# Designing a minibinder for a Jumonji-like protein

The target is the Jumonji-like protein of Cydia pomonella.

Target sequence: MSDTIRFAVIYQYISKMFSRWGPVSRELAAIKAHLRTQSVVFARSPLLDGSEVNLPRLYHAVERNGGLSNVIQRKRWGRVADEMKLTKLQHPERKLDPIYMRYLLPYATLSDQERQSIMAEVEKCWTTKYQKMLERARNPFQRQNRMLGTECESESDDEGEDGNTAGALQEAEDCIVQGRTMNLVTFKKVSQNLSTKWKMATQLVRYMRLRTA

Starting binder: NKFIELFEEPLKIFVESFKPMIKRHGKKMLKEALEGIKKSKKEAIEEIKEFDDIEDEEEREEKINQKVHNKALKLMTKLFLAFKKKEEKKKK

In silico complex, binder last:
Amino acid sequence: MSDTIRFAVIYQYISKMFSRWGPVSRELAAIKAHLRTQSVVFARSPLLDGSEVNLPRLYHAVERNGGLSNVIQRKRWGRVADEMKLTKLQHPERKLDPIYMRYLLPYATLSDQERQSIMAEVEKCWTTKYQKMLERARNPFQRQNRMLGTECESESDDEGEDGNTAGALQEAEDCIVQGRTMNLVTFKKVSQNLSTKWKMATQLVRYMRLRTA
Amino acid sequence: NKFIELFEEPLKIFVESFKPMIKRHGKKMLKEALEGIKKSKKEAIEEIKEFDDIEDEEEREEKINQKVHNKALKLMTKLFLAFKKKEEKKKK
Repeated sequence: MSDTIRFAVIYQYISKMFSRWGPVSRELAAIKAHLRTQSVVFARSPLLDGSEVNLPRLYHAVERNGGLSNVIQRKRWGRVADEMKLTKLQHPERKLDPIYMRYLLPYATLSDQERQSIMAEVEKCWTTKYQKMLERARNPFQRQNRMLGTECESESDDEGEDGNTAGALQEAEDCIVQGRTMNLVTFKKVSQNLSTKWKMATQLVRYMRLRTA
Repeated sequence: NKFIELFEEPLKIFVESFKPMIKRHGKKMLKEALEGIKKSKKEAIEEIKEFDDIEDEEEREEKINQKVHNKALKLMTKLFLAFKKKEEKKKK
């Protein structure tokens, strides 16, 4: 029961609180949550040259360059790659376009209000998680008491060493899906999923034509 | 910045978790630790101003978060080592 072990436990909780908050982390969680409604599930962002792609940054880089249509028509993938800090990337149009189409197109077809709503839910879930982490840090032995009961099996301790951005995004996504109010959230997701699939199919055809023109 | 707004509370909880050990060395040490947290927050607020001229909002926010994160962890480590050093001096 050393003070060093107590320090390590509390240090880990507090470090996770500081590592999980940021606009990039929140938006990646929103992208993942929406993609899950489209049957696209991923634990980590796709790799490009051995590094995880910053999907929120890619989304906004495309938007700053006039949206996907303009990037395709005016061949601006090089500019997008520069904004992604991938200035050495060979053939950015062949590498970034498929990543965008698979991981970002469903998110990009949402309205601004829909994206803001998902982001608000992610922030609410993070706030709830933050309060739980504060409570655990206040009483680090509470987990031992719950292990005598059944509560430890229902706790989210499995998120303990996700590391940085990817772990935080998975937790936010899971929080959105779970809970009693999840009946309403689940119903809303199903309705949005059907509408979004139709919108996405329409946009996909349009973008495929732009590439062949 | 939300990280700055949240800076003190986790660190206060950290200090409270070692409160029995700290109080064996006098209430002065606890007071100094809590004042150190407030001082470190003020320093963090000043230090993140170096990022005000970064035009890319995502890059600016990432640098602010890294600075605040590192400052909080560094303070926690410094406080723990100080508490442990005092505790070891009192052990027979």

All structures and binding effects here are computed, and confirming them would take experiments.

## Round 1

How do Lys2Arg, Leu6Met and Glu58Phe affect the starting binder?

Result: The predicted effect is strongly positive, and this design becomes the template for further changes. In helix 3, binder Phe58 gives up a salt bridge to target Arg57 but adds Pro23, Pro56 and His60, a surface that plausibly suits an aromatic ring. In helix 1, binder Arg2 keeps the bridge to target Glu123, and Met6 trades target Trp126 for Trp21. No single change can be credited.

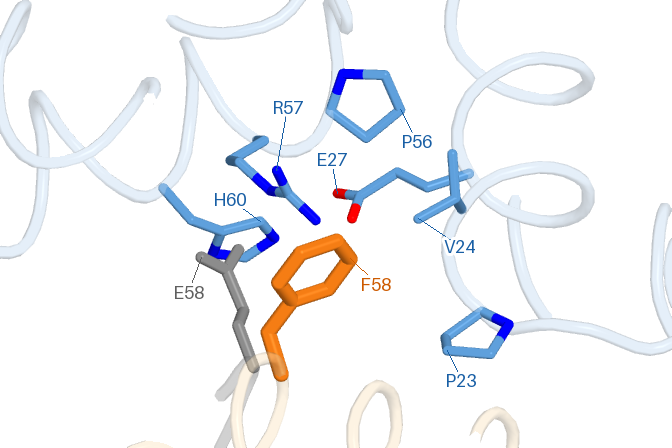
Glu58Phe by target Pro23, Pro56, Arg57 and His60, with the old side chain gray, the new orange and target residues blue. Throughout, dashed lines are the polar contacts of just the one model drawn; the description keeps to bonds found in a majority of the models.

## Round 2

What follows from Phe3Tyr, Glu16Val and Val68Ala?

Result: The variant is a poorer predicted binder, so the template stands. Binder Tyr3 adds a hydrogen bond to target Arg26, while positions 16 and 68 make no lasting contact before or after. The contacts leave the decline unexplained.

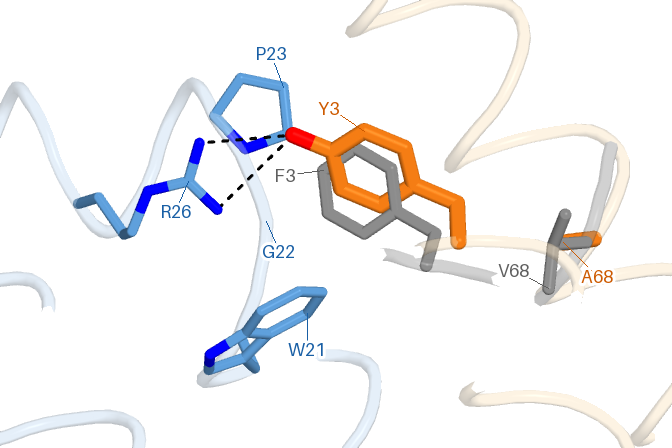
Phe3Tyr and Val68Ala, with target Trp21, Gly22, Pro23 and Arg26.

## Round 3

What if Glu16Val comes with Ser17Asn and Asn65His?

Result: The combination is computed to be favorable and is carried forward. Binder Ser17 only grazes the target, whereas Asn17 rests on target Ile10 and Pro140 and hydrogen-bonds to the Ala137 backbone. Binder His65 keeps target Gly22 and Pro23 and adds a hydrogen bond to the target's Phe18 backbone. These bonds may anchor both helices.

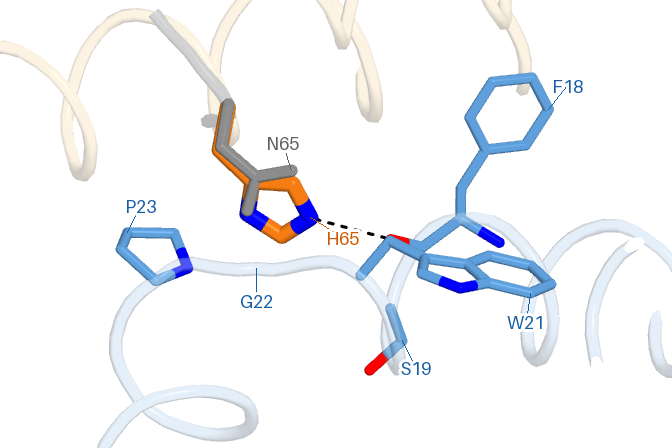
Asn65His beside target Phe18, Ser19, Gly22 and Pro23.

## Round 4

How does the template respond to Met6Asp and His69Gln?

Result: Predicted binding is about the same, and neither change is kept. Binder Asp6 retains target Tyr130 but leaves Trp21, and binder Gln69 loses histidine's hydrogen bonding to target Ser15. Those contacts seem dispensable here.

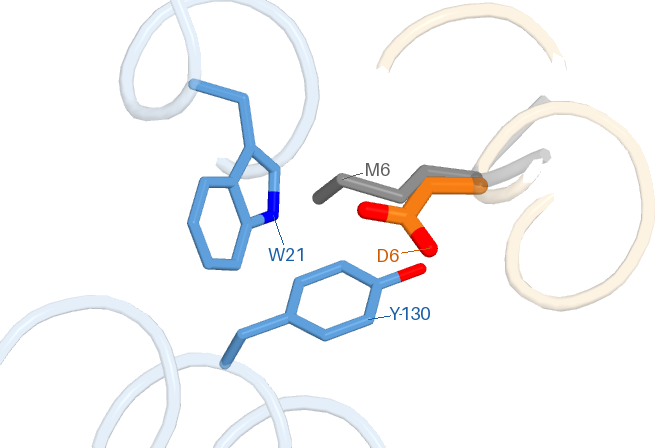
Met6Asp with target Trp21 and Tyr130.

## Round 5

What do Glu9Met, Phe18Asp and Phe80Leu do?

Result: By the model, this variant is far less likely to bind, and it is dropped. Binder Asp18 forms a salt bridge with target Arg6 but abandons Phe7 and Ile10. Binder Met9 loses target Leu134 and Arg138, while Leu80 stays against target Phe7. Lost hydrophobic packing at position 18 is one plausible cause.

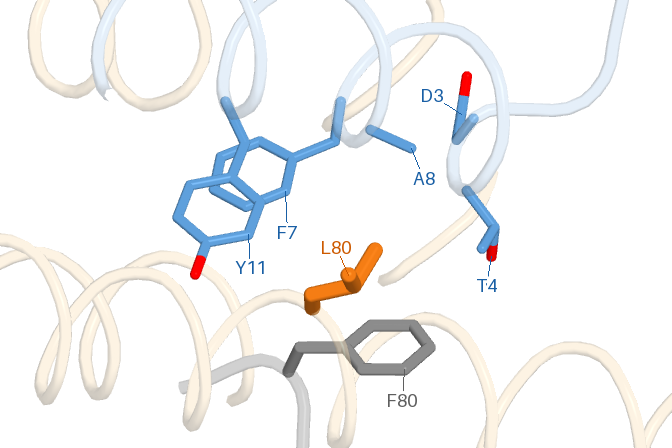
Phe80Leu near target Asp3, Thr4, Phe7 and Tyr11.

## Round 6

Where do Phe7Lys, Pro10Leu and His65Asn lead?

Result: A much weaker binder is expected, and the template stays. Binder Lys7 settles against target Phe18, but binder Leu10 loses target Met17 and Leu134. Restoring Asn65 removes the hydrogen bond to the target's Phe18 backbone, which may contribute to the decline.

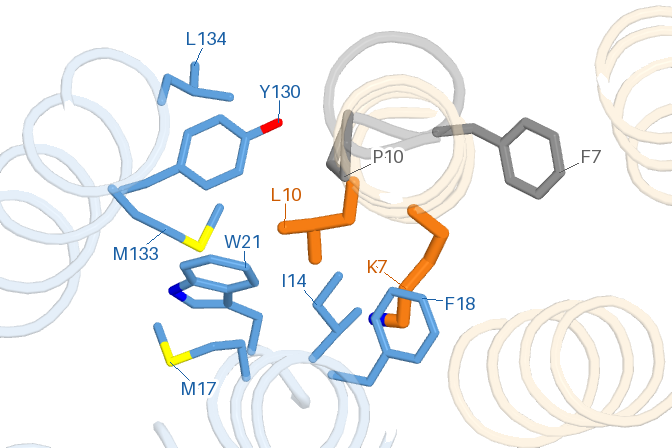
Pro10Leu and Phe7Lys, with target Met17, Phe18, Tyr130 and Leu134.

## Round 7

What is the effect of Glu9Asp with Pro10Ala?

Result: The pair gives a better predicted binder and enters the template. Binder Asp9 exchanges a salt bridge with target Arg138 for a hydrogen bond to Tyr130. Binder Ala10 meets target Ile14 in place of proline's broader contacts. Alanine suits a helix better than proline, so helix 1 may be steadier, though either change could be responsible.

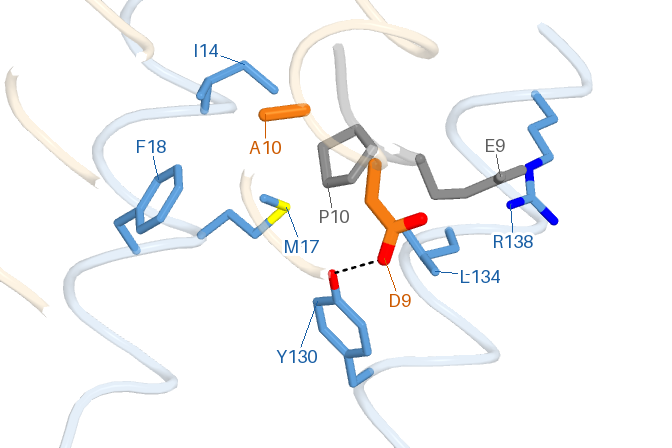
Pro10Ala and Glu9Asp, with target Ile14, Tyr130, Leu134 and Arg138.

## Round 8

How do Phe18Glu and Asp56Met fare?

Result: They are computed to be highly unfavorable and are discarded. In the template, binder Phe18 lies against target Arg6, Phe7 and Ile10, and the binder's loop residue Asp56 pairs with target Arg64. The variant cannot be placed reliably on the target, so losing these interactions is only a possible explanation.

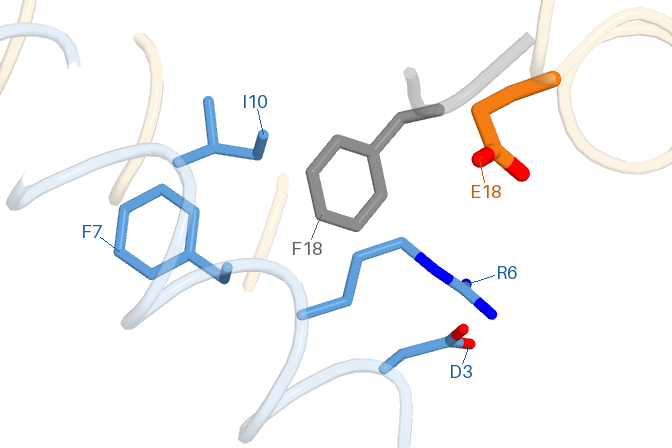
Phe18Glu overlaid on the template's pose, near target Arg6, Phe7 and Ile10.

## Round 9

What happens with His69Lys, Met76Ala and Lys85Glu, all in helix 3?

Result: The predicted effect is strongly negative, so none is kept. Binder Lys69 gains a hydrogen bond to target Ser15, while the small Ala76 leaves target Tyr11 and Ile14 for Phe7. Position 85 has no stable contact in either form. Lost packing or the charge reversal might matter, but the contacts do not settle the cause.

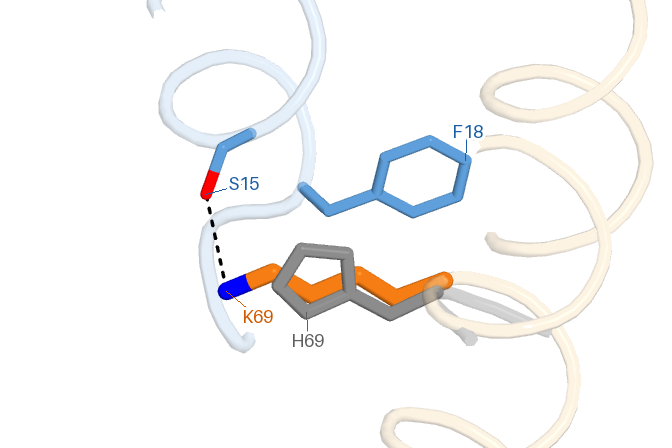
His69Lys beside target Ser15 and Phe18.

## Round 10

What comes of Phe58Met, Glu59Ile and Glu87Trp?

Result: This is a much poorer predicted binder, and the template holds. Binder Met58 keeps most of the ring's partners except target Arg57. Binder Ile59 now touches that arginine, whose salt bridge with binder Glu62 disappears, and binder Trp87 finds no steady partner. Disruption around target Arg57 may explain the decline.

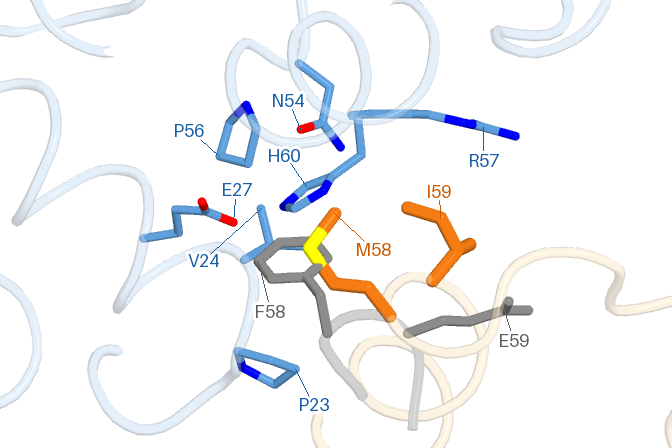
Phe58Met and Glu59Ile, with target Val24, Pro56, Arg57 and His60.

## Round 11

How does Phe18Glu behave alongside Leu73Trp and Met76Glu?

Result: The set is computed to be very unfavorable and is dropped. Binder Glu18 and Trp73 make no lasting contact, Glu76 keeps target Tyr11 but loses Ile14, and the binder shifts position. Added charge and bulk probably fit this largely hydrophobic face badly.

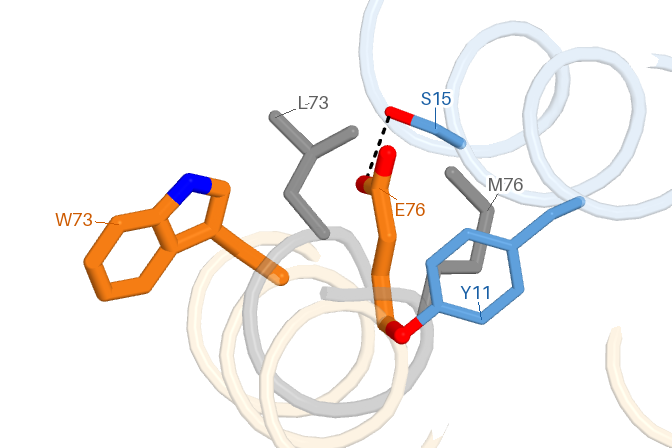
Met76Glu and Leu73Trp near target Tyr11 and Ser15.

## Round 12

What about Lys67Val, His69Lys and Phe83Ile?

Result: The predicted effect is neutral, leaving the template in place. Binder Lys69 keeps target Phe18, reaches Ser15 and hydrogen-bonds to Ser19, with no evident net benefit. Binder positions 67 and 83 have no regular target partners before or after.

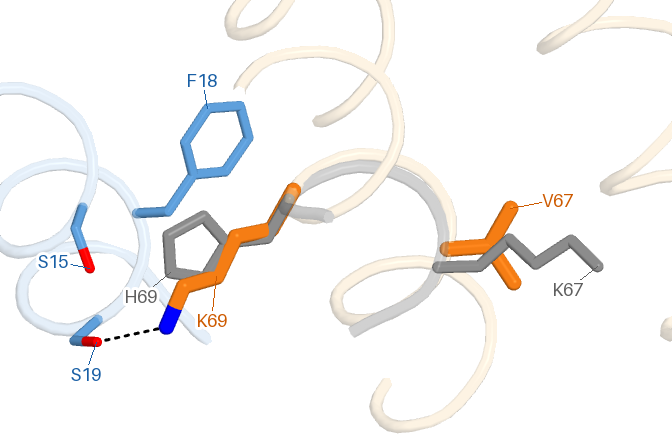
His69Lys and Lys67Val, with target Ser15, Phe18 and Ser19.

## Round 13

What if His69Lys and Met76Ala are joined by Thr77Val?

Result: The model finds this variant about as likely to bind, and it is not adopted. Binder Ala76 again loses target Tyr11 and Ile14, but neighboring Val77 now sits against target Phe7 and Tyr11. Valine may compensate for the missing methionine, or Lys85Glu may be the real liability in round 9.

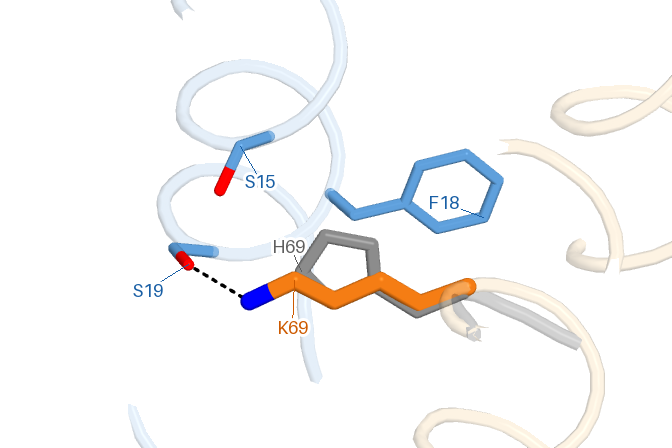
His69Lys near target Ser15, Phe18 and Ser19.

## Round 14

How do Ile13Ser, Phe58Met and Glu62Pro compare with the template?

Result: The variant is expected to be a far weaker binder and is set aside. Binder Ser13 loses target Ile14 and Ala137, and Met58 holds only target Pro56 and His60. Binder Pro62 forfeits the salt bridge to target Arg57 and may distort helix 3. Any of these could contribute.

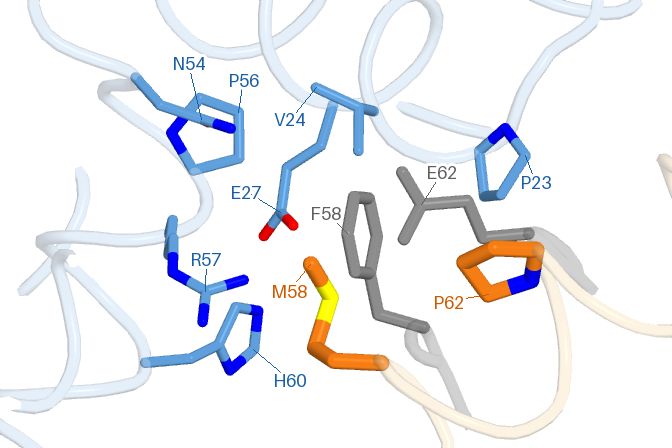
Phe58Met and Glu62Pro, with target Pro23, Pro56, Arg57 and His60.

## Round 15

What does pairing Lys39Glu with His69Lys do?

Result: Predicted binding is essentially unchanged, and the template is retained. Binder position 39, in helix 2, has no steady target partner either way. Binder Lys69 again hydrogen-bonds to target Ser19 while touching Phe18, suggesting that lysine can stand in for histidine.

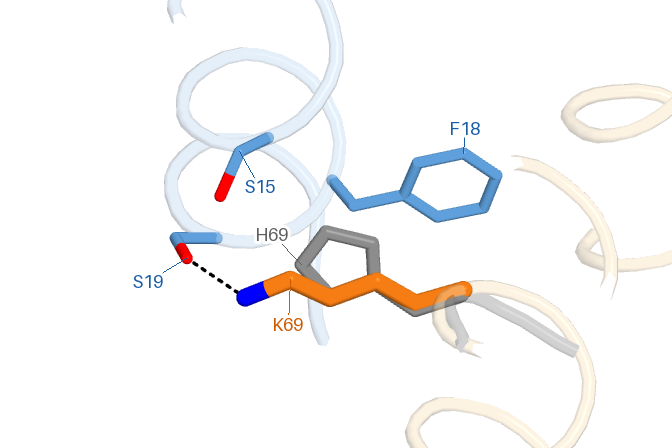
His69Lys with target Ser15, Phe18 and Ser19.

## What the target wants

The best design comes from round 7 and is a far better predicted binder than the start. It carries Lys2Arg, Leu6Met, Glu9Asp, Pro10Ala, Glu16Val, Ser17Asn, Glu58Phe and Asn65His.

Final binder: NRFIEMFEDALKIFVVNFKPMIKRHGKKMLKEALEGIKKSKKEAIEEIKEFDDIEDEFEREEKIHQKVHNKALKLMTKLFLAFKKKEEKKKK

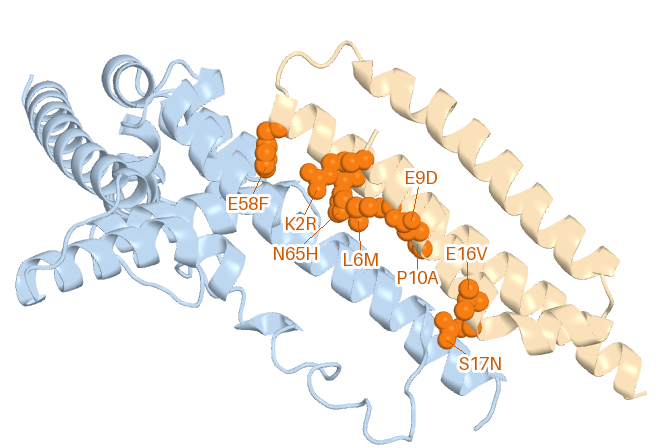
The final complex, with the target pale blue, the binder pale orange and changed side chains as orange spheres.

Because changes come in groups, preferences at single positions are inferred. The predictions favor hydrophobic binder residues at 13, 14, 18, 73, 76 and 80, covering target Phe7, Ile10, Tyr11 and Ile14. They also favor an aromatic ring at binder 58 against target Pro23, Pro56 and His60, with acidic residues at 56 and 62 facing target Arg64 and Arg57. Binder His65 offers a hydrogen bond to the target backbone, and in helix 1, small Ala10 accompanies Asp9, which bonds to target Tyr130. Binder positions 6 and 69 appear more tolerant.

The predictions disfavor combinations that put an acid at binder 18, methionine at 58, leucine at 10, serine at 13 or proline at 62, or that add bulk at 73 and charge at 76.